Designing a minibinder against a Flavonifractor plautii recombinase domain

Our target is the resolvase/invertase-type recombinase catalytic domain-containing protein from Flavonifractor plautii.

Target sequence: MRDKKNRLRVAIYMRVAQKEQCEEAVTAMKSQEAVLEQITQNSGNVIVGRFEDYGSGIDYRRPGLCAALEMVKSGQADALLMKNENRLGRNVSENLRLVAALRKTGRRIFFADNLIW

Starting binder sequence: SLDDEADRIHDNILDTLAPYAKDPATAARAERYMRYFQRRYDYLMFVPLSDDEKRRLIAEMQAAFEERLAELQ

The predicted pose of the binder on its target:
């Protein structure tokens, strides 16, 4: 008897360091989004939300990140996907705290750099 | 659940390897092993897998861990 496959509902999050939405920053944002979409779809998962921030990873109260985390915490998404830990933020301890907090509720943060192999 | 089992095994692997990552004699190997297991764990949790596929990968992770740990000791 074949076991049931468990597809994830994935929220994707992108961040570029530039605050101004100049052409280069918008292009970099779209490039991140395209990679995250490709990884999610090629794995057989489903994208349920797209969130982005323009600015530094120092302040974790960024609107895009907060909205993405809320979608996952509320159960509207099973996982949050972003390129790497630096996209989440620049504080290692805060990143670890956020990852651990979500895991306690059965949710996950995944980093695309760990999935490209 | 299988996800809870995978979490416990992954936590145990990282906790067990951490002291070796702090020892200069084994740090490079221990860090390489920790990265390998992190990537296997992320794949197992991210990719839609049947329960049988998950059980097989969890068992493979545990066996690979026991082998690498023996090499560090």
């Amino acid at each position: 008897m074949r076991d049931k496959k468990n597809r994830l509902r994935v929220a994707i999050y992108m961040r570029v360091a530039q605050k101004e939405q100049c052409e280069e920053a918008v292009t970099a944002m779209k490039s991140q989004e395209a990679v995250l979409e490709q990884i999610t779809q090629n794995s057989g998962n489903v994208i349920v939300g797209r969130f982005e921030d323009y600015g530094s990873g120092i302040d974790y109260r960024r609107p895009g990140l907060c909205a993405a985390l809320e979608m996952v915490k509320s159960g509207q998404a099973d996982a949050l996907l972003m390129k790497n830990e630096n996209r989440l933020g620049r504080n290692v301890s805060e990143n670890l705290r956020l990852v651990a907090a979500l895991r306690k509720t059965g949710r996950r943060i995944f980093f695309a750099d760990n999935l490209i192999w | 659940s299988l996800d809870d089992e995978a979490d416990r095994i992954h936590d145990n692997i990282l906790d067990t390897l951490a002291p070796y990552a702090k020892d200069p004699a084994t740090a490079a190997r221990a860090e390489r092993y920790m990265r390998y297991f992190q990537r296997r764990y992320d794949y197992l949790m991210f990719v839609p897998l049947s329960d049988d596929e998950k059980r097989r990968l969890i068992a493979e992770m545990q066996a690979a861990f026991e082998e690498r740990l023996a090499e560090l000791q």

Every structure here comes from a model, and every effect on binding is predicted by assessing those modelled interfaces, with nothing measured.

We begin with two changes to the binder, D11F and R39N, and the result ranks worse than the start. D11 in helix 1 had a salt bridge with the target's R103, and R39 in helix 2 lay against the target's N114. Phenylalanine cannot pair charges, and asparagine has less reach than arginine, but the variant has no reliable pose in which to check either explanation.

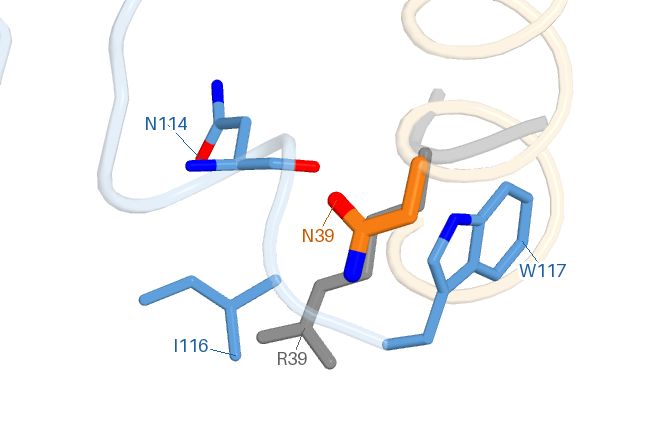
R39N near the target's N114, I116 and W117, with the old side chain in gray, the new one in orange and target residues in blue. Dashes in these pictures mark polar contacts in a single prediction; the description keeps to bonds found in a majority of the models.

Round two applies E31D and K54R to the starting design, and it ranks better. Position 31 in helix 2 has no stable contact either way. In helix 3, R54 now reaches the target's K5, though their like charges should repel. The benefit may lie elsewhere: the binder's D3 and L49 gain a salt bridge and a backbone hydrogen bond, respectively, with K5, and its D7 pairs with the target's R103. This becomes the running best.

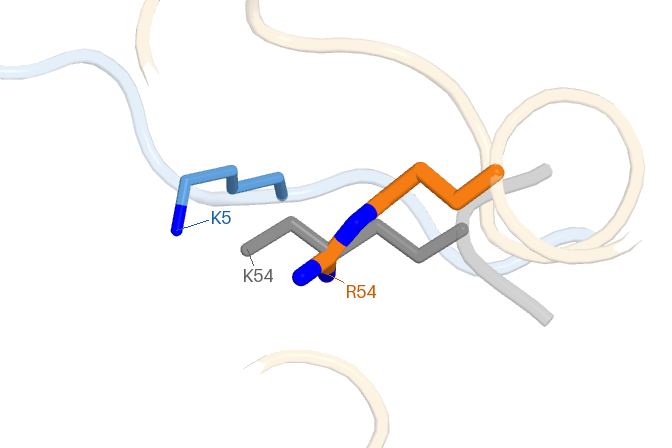
K54R beside the target's K5.

Next come P48D and R54Q, which are predicted to be strongly deleterious. The loop proline had rested against the target's R7 and N45; aspartate instead meets the target's K4 and forms a backbone hydrogen bond with its S43. Q54 lets go of K5, and the binder's D3 and D7 lose the salt bridges they just gained. Those losses plausibly outweigh the new bond, and we keep neither change.

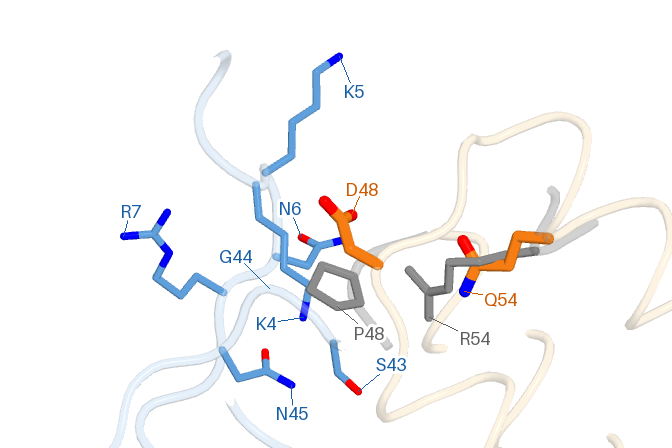
P48D and R54Q with the target's K4 to R7 and S43 to N45.

With D11M and R54N in round four, the design ranks worse. Methionine lies against the target's R103 but cannot form the salt bridge, and N54 only grazes the target's K5. The binder's H10 and Y41 pick up contacts with R103, apparently too little compensation, while its D42 stops packing against the target's N114. The running best stands.

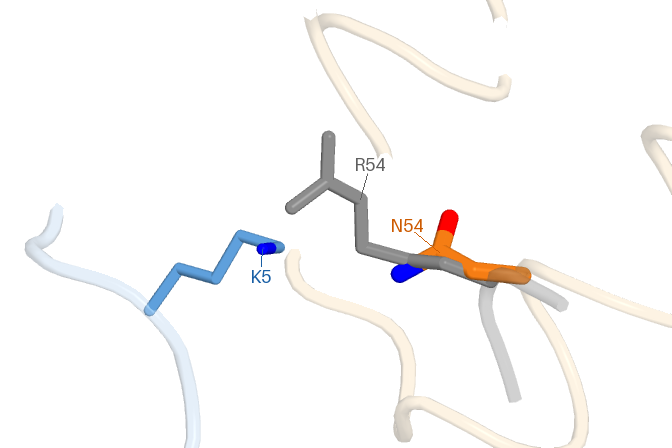
R54N and the target's K5.

Round five brings K22D and L57R, a pair predicted to be beneficial. Neither position, in helices 1 and 3 respectively, holds a lasting contact before or after, and the binder's P48 even loses touch with the target's N45. The contacts do not explain this gain, but both changes carry forward.

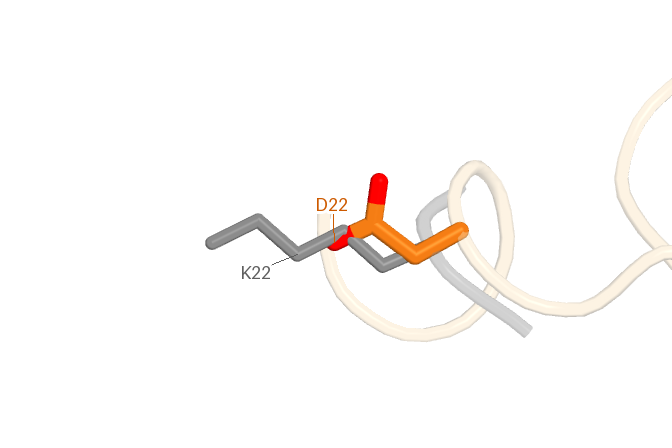
K22D, with no target residue near enough to draw.

Now take Y41H and F46L, both in helix 2, which together rank about level with the running best. Y41 had a hydrogen bond to the target's R108, which histidine only brushes. F46 sat among the target's I39, S43, L81, F110 and L115, a largely hydrophobic pocket, and leucine retains S43, F110 and L115. The pose shifts, bringing the binder's D31 and Q38 onto the target's L96 and F111, which may offset the losses. We leave these changes behind.

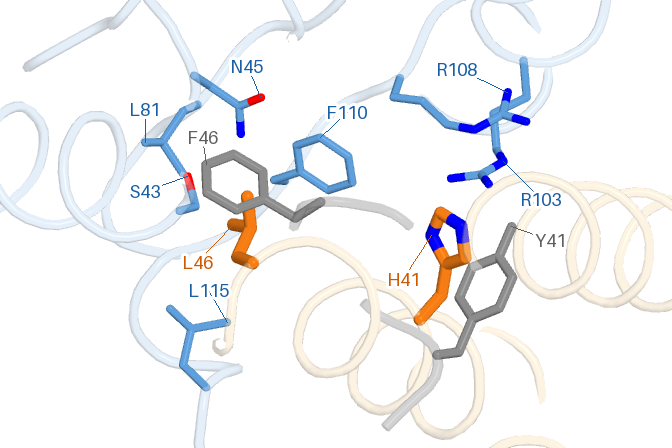
F46L and Y41H among target residues including L81, R108, F110 and L115.

In round seven, Y41N with L49Y ranks far worse. The short asparagine gives up the hydrogen bond to the target's R108, and the binder's D42 again stops packing on the target's N114. Loop position 49 keeps its bond to the target's K5, which uses only backbone atoms. That makes position 41 the likelier cause, though the pair cannot prove it, and both are dropped.

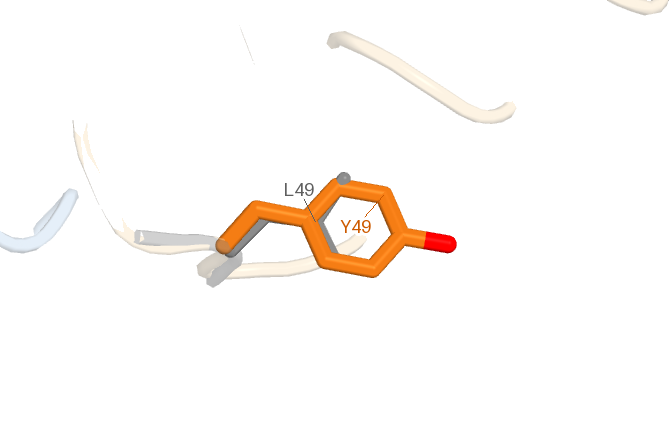
L49Y, with no target residue within drawing range.

For D11E and F46K, the prediction is strongly deleterious. The binder adopts a different pose, with E11 forming salt bridges to the target's R15 and R87 in place of R103, and K46 finding no stable partner. Burying a charge in the hydrophobic pocket would be costly, which could explain the move. The running best is unchanged.

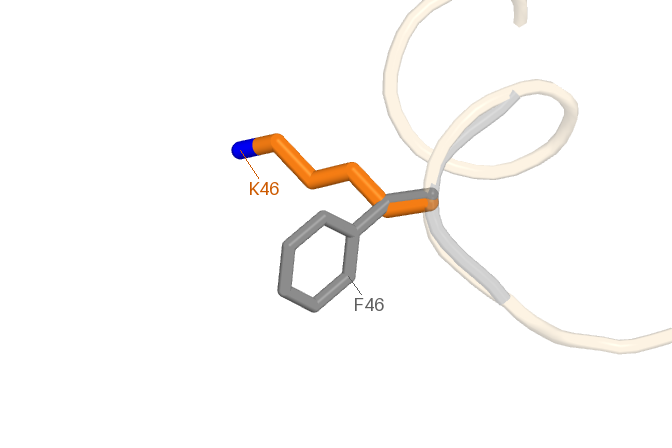
F46K, with the old binder laid onto the new pose and no target residue close enough to show.

Round nine tries Y41W and D42E, and the design ranks much worse. Tryptophan rests on the target's R108 without tyrosine's hydrogen bond. Glutamate still touches the target's F110, but loses aspartate's packing and hydrogen bond with N114. The pose shifts, and the binder's D7 leaves the target's R103. Larger side chains seem to spoil the polar geometry here, even with the charge preserved, so we discard both.

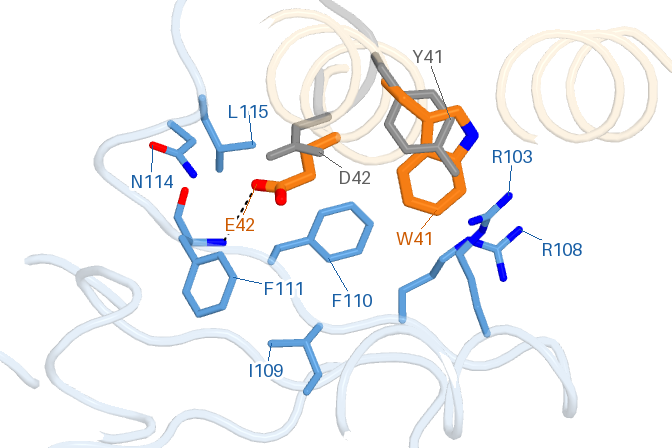
D42E and Y41W near target residues including R108, F110 and N114.

Then we have Y41E and F46W, predicted to be highly deleterious. Tryptophan keeps the pocket contacts, extends to the target's L8, V10 and T40, and hydrogen-bonds to its S43. Yet E41 hardly reaches the target's R108 despite the opposite charge, and the binder's D42 no longer packs against the target's F110 or N114. Filling the pocket further apparently cannot repay those losses, and may contribute to them. Neither change stays.

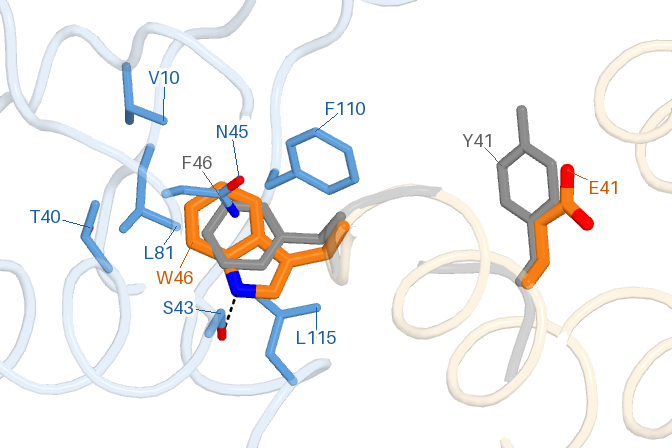
F46W and Y41E with target residues including V10, T40, S43, L81 and F110.

Round eleven, F46M with D51N, ranks far below the running best. Methionine keeps the target's F110 and L115 but loses I39 and L81. In helix 3, N51 gives up the backbone hydrogen bond that D51 made with the target's D3. The pose shifts, and the binder's L49 loses its bond to the target's K5. Since leucine shed similar pocket contacts in a neutral round, the pocket alone does not explain this drop. We set the pair aside.

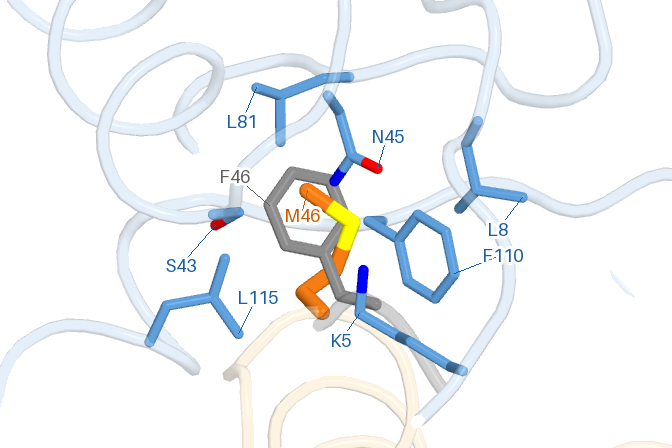
F46M with target residues including S43, L81, F110 and L115.

Round twelve makes a single change, A18F, and it ranks better. Alanine in helix 1 had no stable contact, whereas phenylalanine lies across L96, R97 and A100 on a target helix, probably burying nonpolar surface. The pose shifts with it: the binder's L14 reaches L96, H10 hydrogen-bonds to the target's R103, and D22, carried since round five, forms a salt bridge with R97. The binder's D3 loses the target's K5, and its F46 loses L81. This is our new running best.

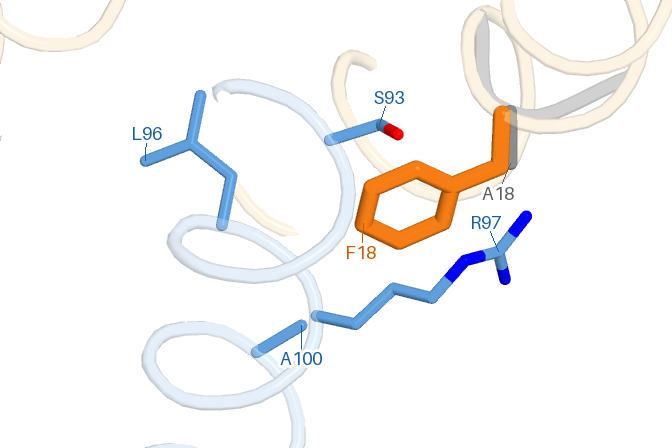
A18F with the target's S93, L96, R97 and A100, the old binder laid onto the new pose.

D42W, also on its own, is predicted to be strongly deleterious. By now D42 hydrogen-bonds to both the target's N114 and the backbone of its F111. Tryptophan still packs against the target's F110 and N114 but makes neither bond. The pose shifts, restoring some older contacts while the binder's L14 and F18 leave the target's L96. This site appears to need a compact hydrogen-bond acceptor, and aspartate stays.

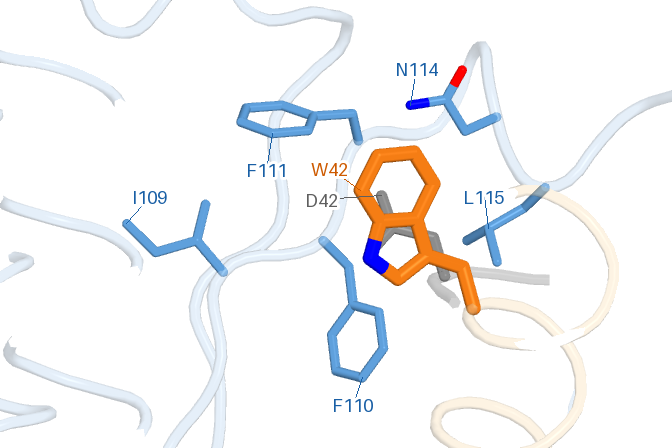
D42W beside the target's I109, F110, F111, N114 and L115.

In round fourteen, M45V with P48D ranks better. Valine in helix 2 keeps methionine's contacts with the target's R108 and F110, while D48 only skims the target's S43, where proline had packed. The binder's R39 gains a hydrogen bond to the backbone of the target's I116, and its R40 meets W117, although D7 and Y41 lose polar bonds to the target's R103. The smaller valine may let helix 2 settle differently, but we cannot separate the two changes. Notice that P48D fared badly with another partner on an earlier design. Both now join the running best.

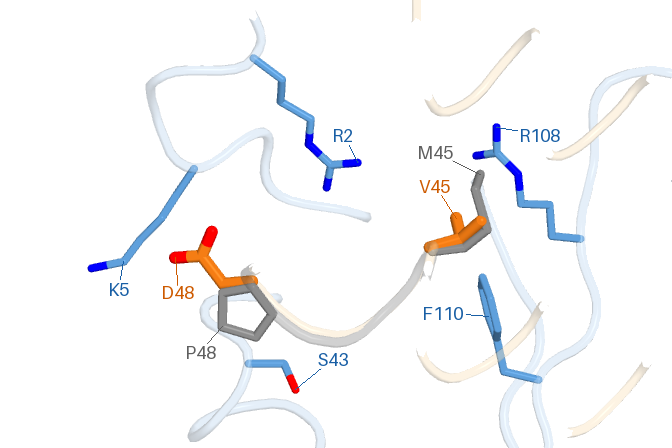
M45V and P48D with the target's R2, K5, S43, R108 and F110.

Pairing D11W with Y41D gives a design that ranks far worse. D11 had its salt bridge to the target's R103, and Y41 packed on that same arginine while hydrogen-bonding to R108. Removing both grips plausibly unseats the binder, but no trustworthy pose emerges to show this. The running best holds.

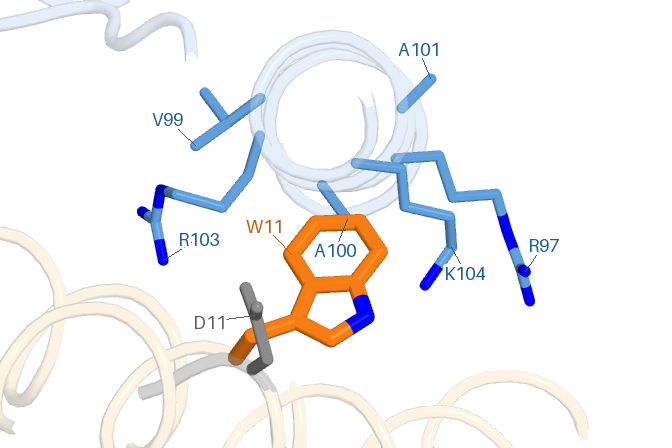
D11W near target residues including A100, R103 and K104, with the variant laid onto the earlier design's pose.

Round sixteen tests F18I and D48L, and is predicted to be roughly neutral. Isoleucine keeps the target's L96 and R97 but loses A100, and L48 trades a faint contact with the target's S43 for one with K4. Elsewhere, the binder's D7 regains its salt bridge to the target's R103 while H10 loses its hydrogen bond there. Position 18 thus seems to tolerate another sizeable hydrophobic residue. Neither change is kept.

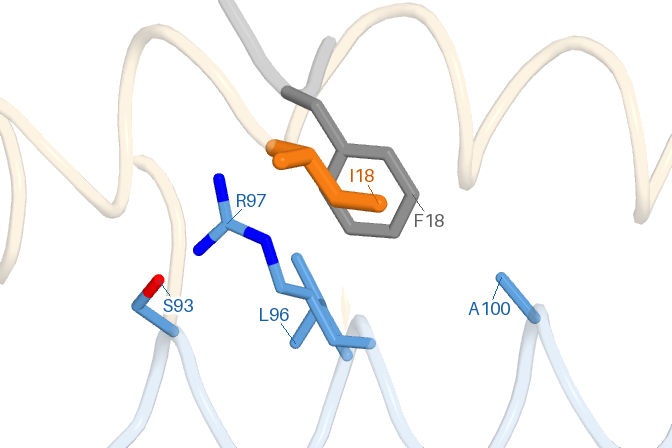
F18I with the target's S93, L96, R97 and A100.

The best design overall is the one from round fourteen, carrying A18F, K22D, E31D, M45V, P48D, K54R and L57R. It ranks far better than the start, and its predicted interface is confident.

Final binder sequence: SLDDEADRIHDNILDTLFPYADDPATAARADRYMRYFQRRYDYLVFVDLSDDERRRRIAEMQAAFEERLAELQ

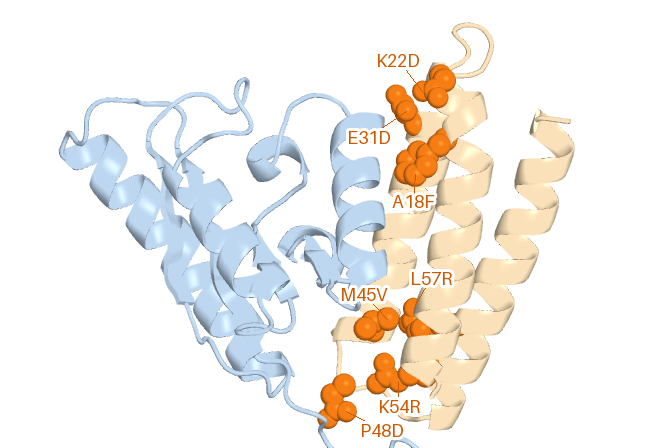
The whole final complex, with the target in pale blue, the binder in pale orange and side chains that differ from the start as orange spheres.

So what does this target want from a binder? Along helix 1, the predictions favor hydrophobic side chains at 14 and 18 against the target's L96, with acidic residues at 7, 11, 15 and 22 facing its R108, R103, K104 and R97. Along helix 2, they favor tyrosine at 41 to reach the target's R108, aspartate at 42 for N114 and the F111 backbone, and nonpolar V45 and F46 against F110, with F46 also meeting L115. The binder's R39, R40 and Y43 extend the interface to the target's W117.

The predictions argue against enlarging position 42, putting a charge at 46, or replacing D11 or Y41, although histidine at 41 and leucine at 46 are tolerated together. Of these warnings, only the one at 42 rests on a change tested alone. Above all, the models favor adding hydrophobic contact at position 18 while preserving the polar bonds around 41 and 42.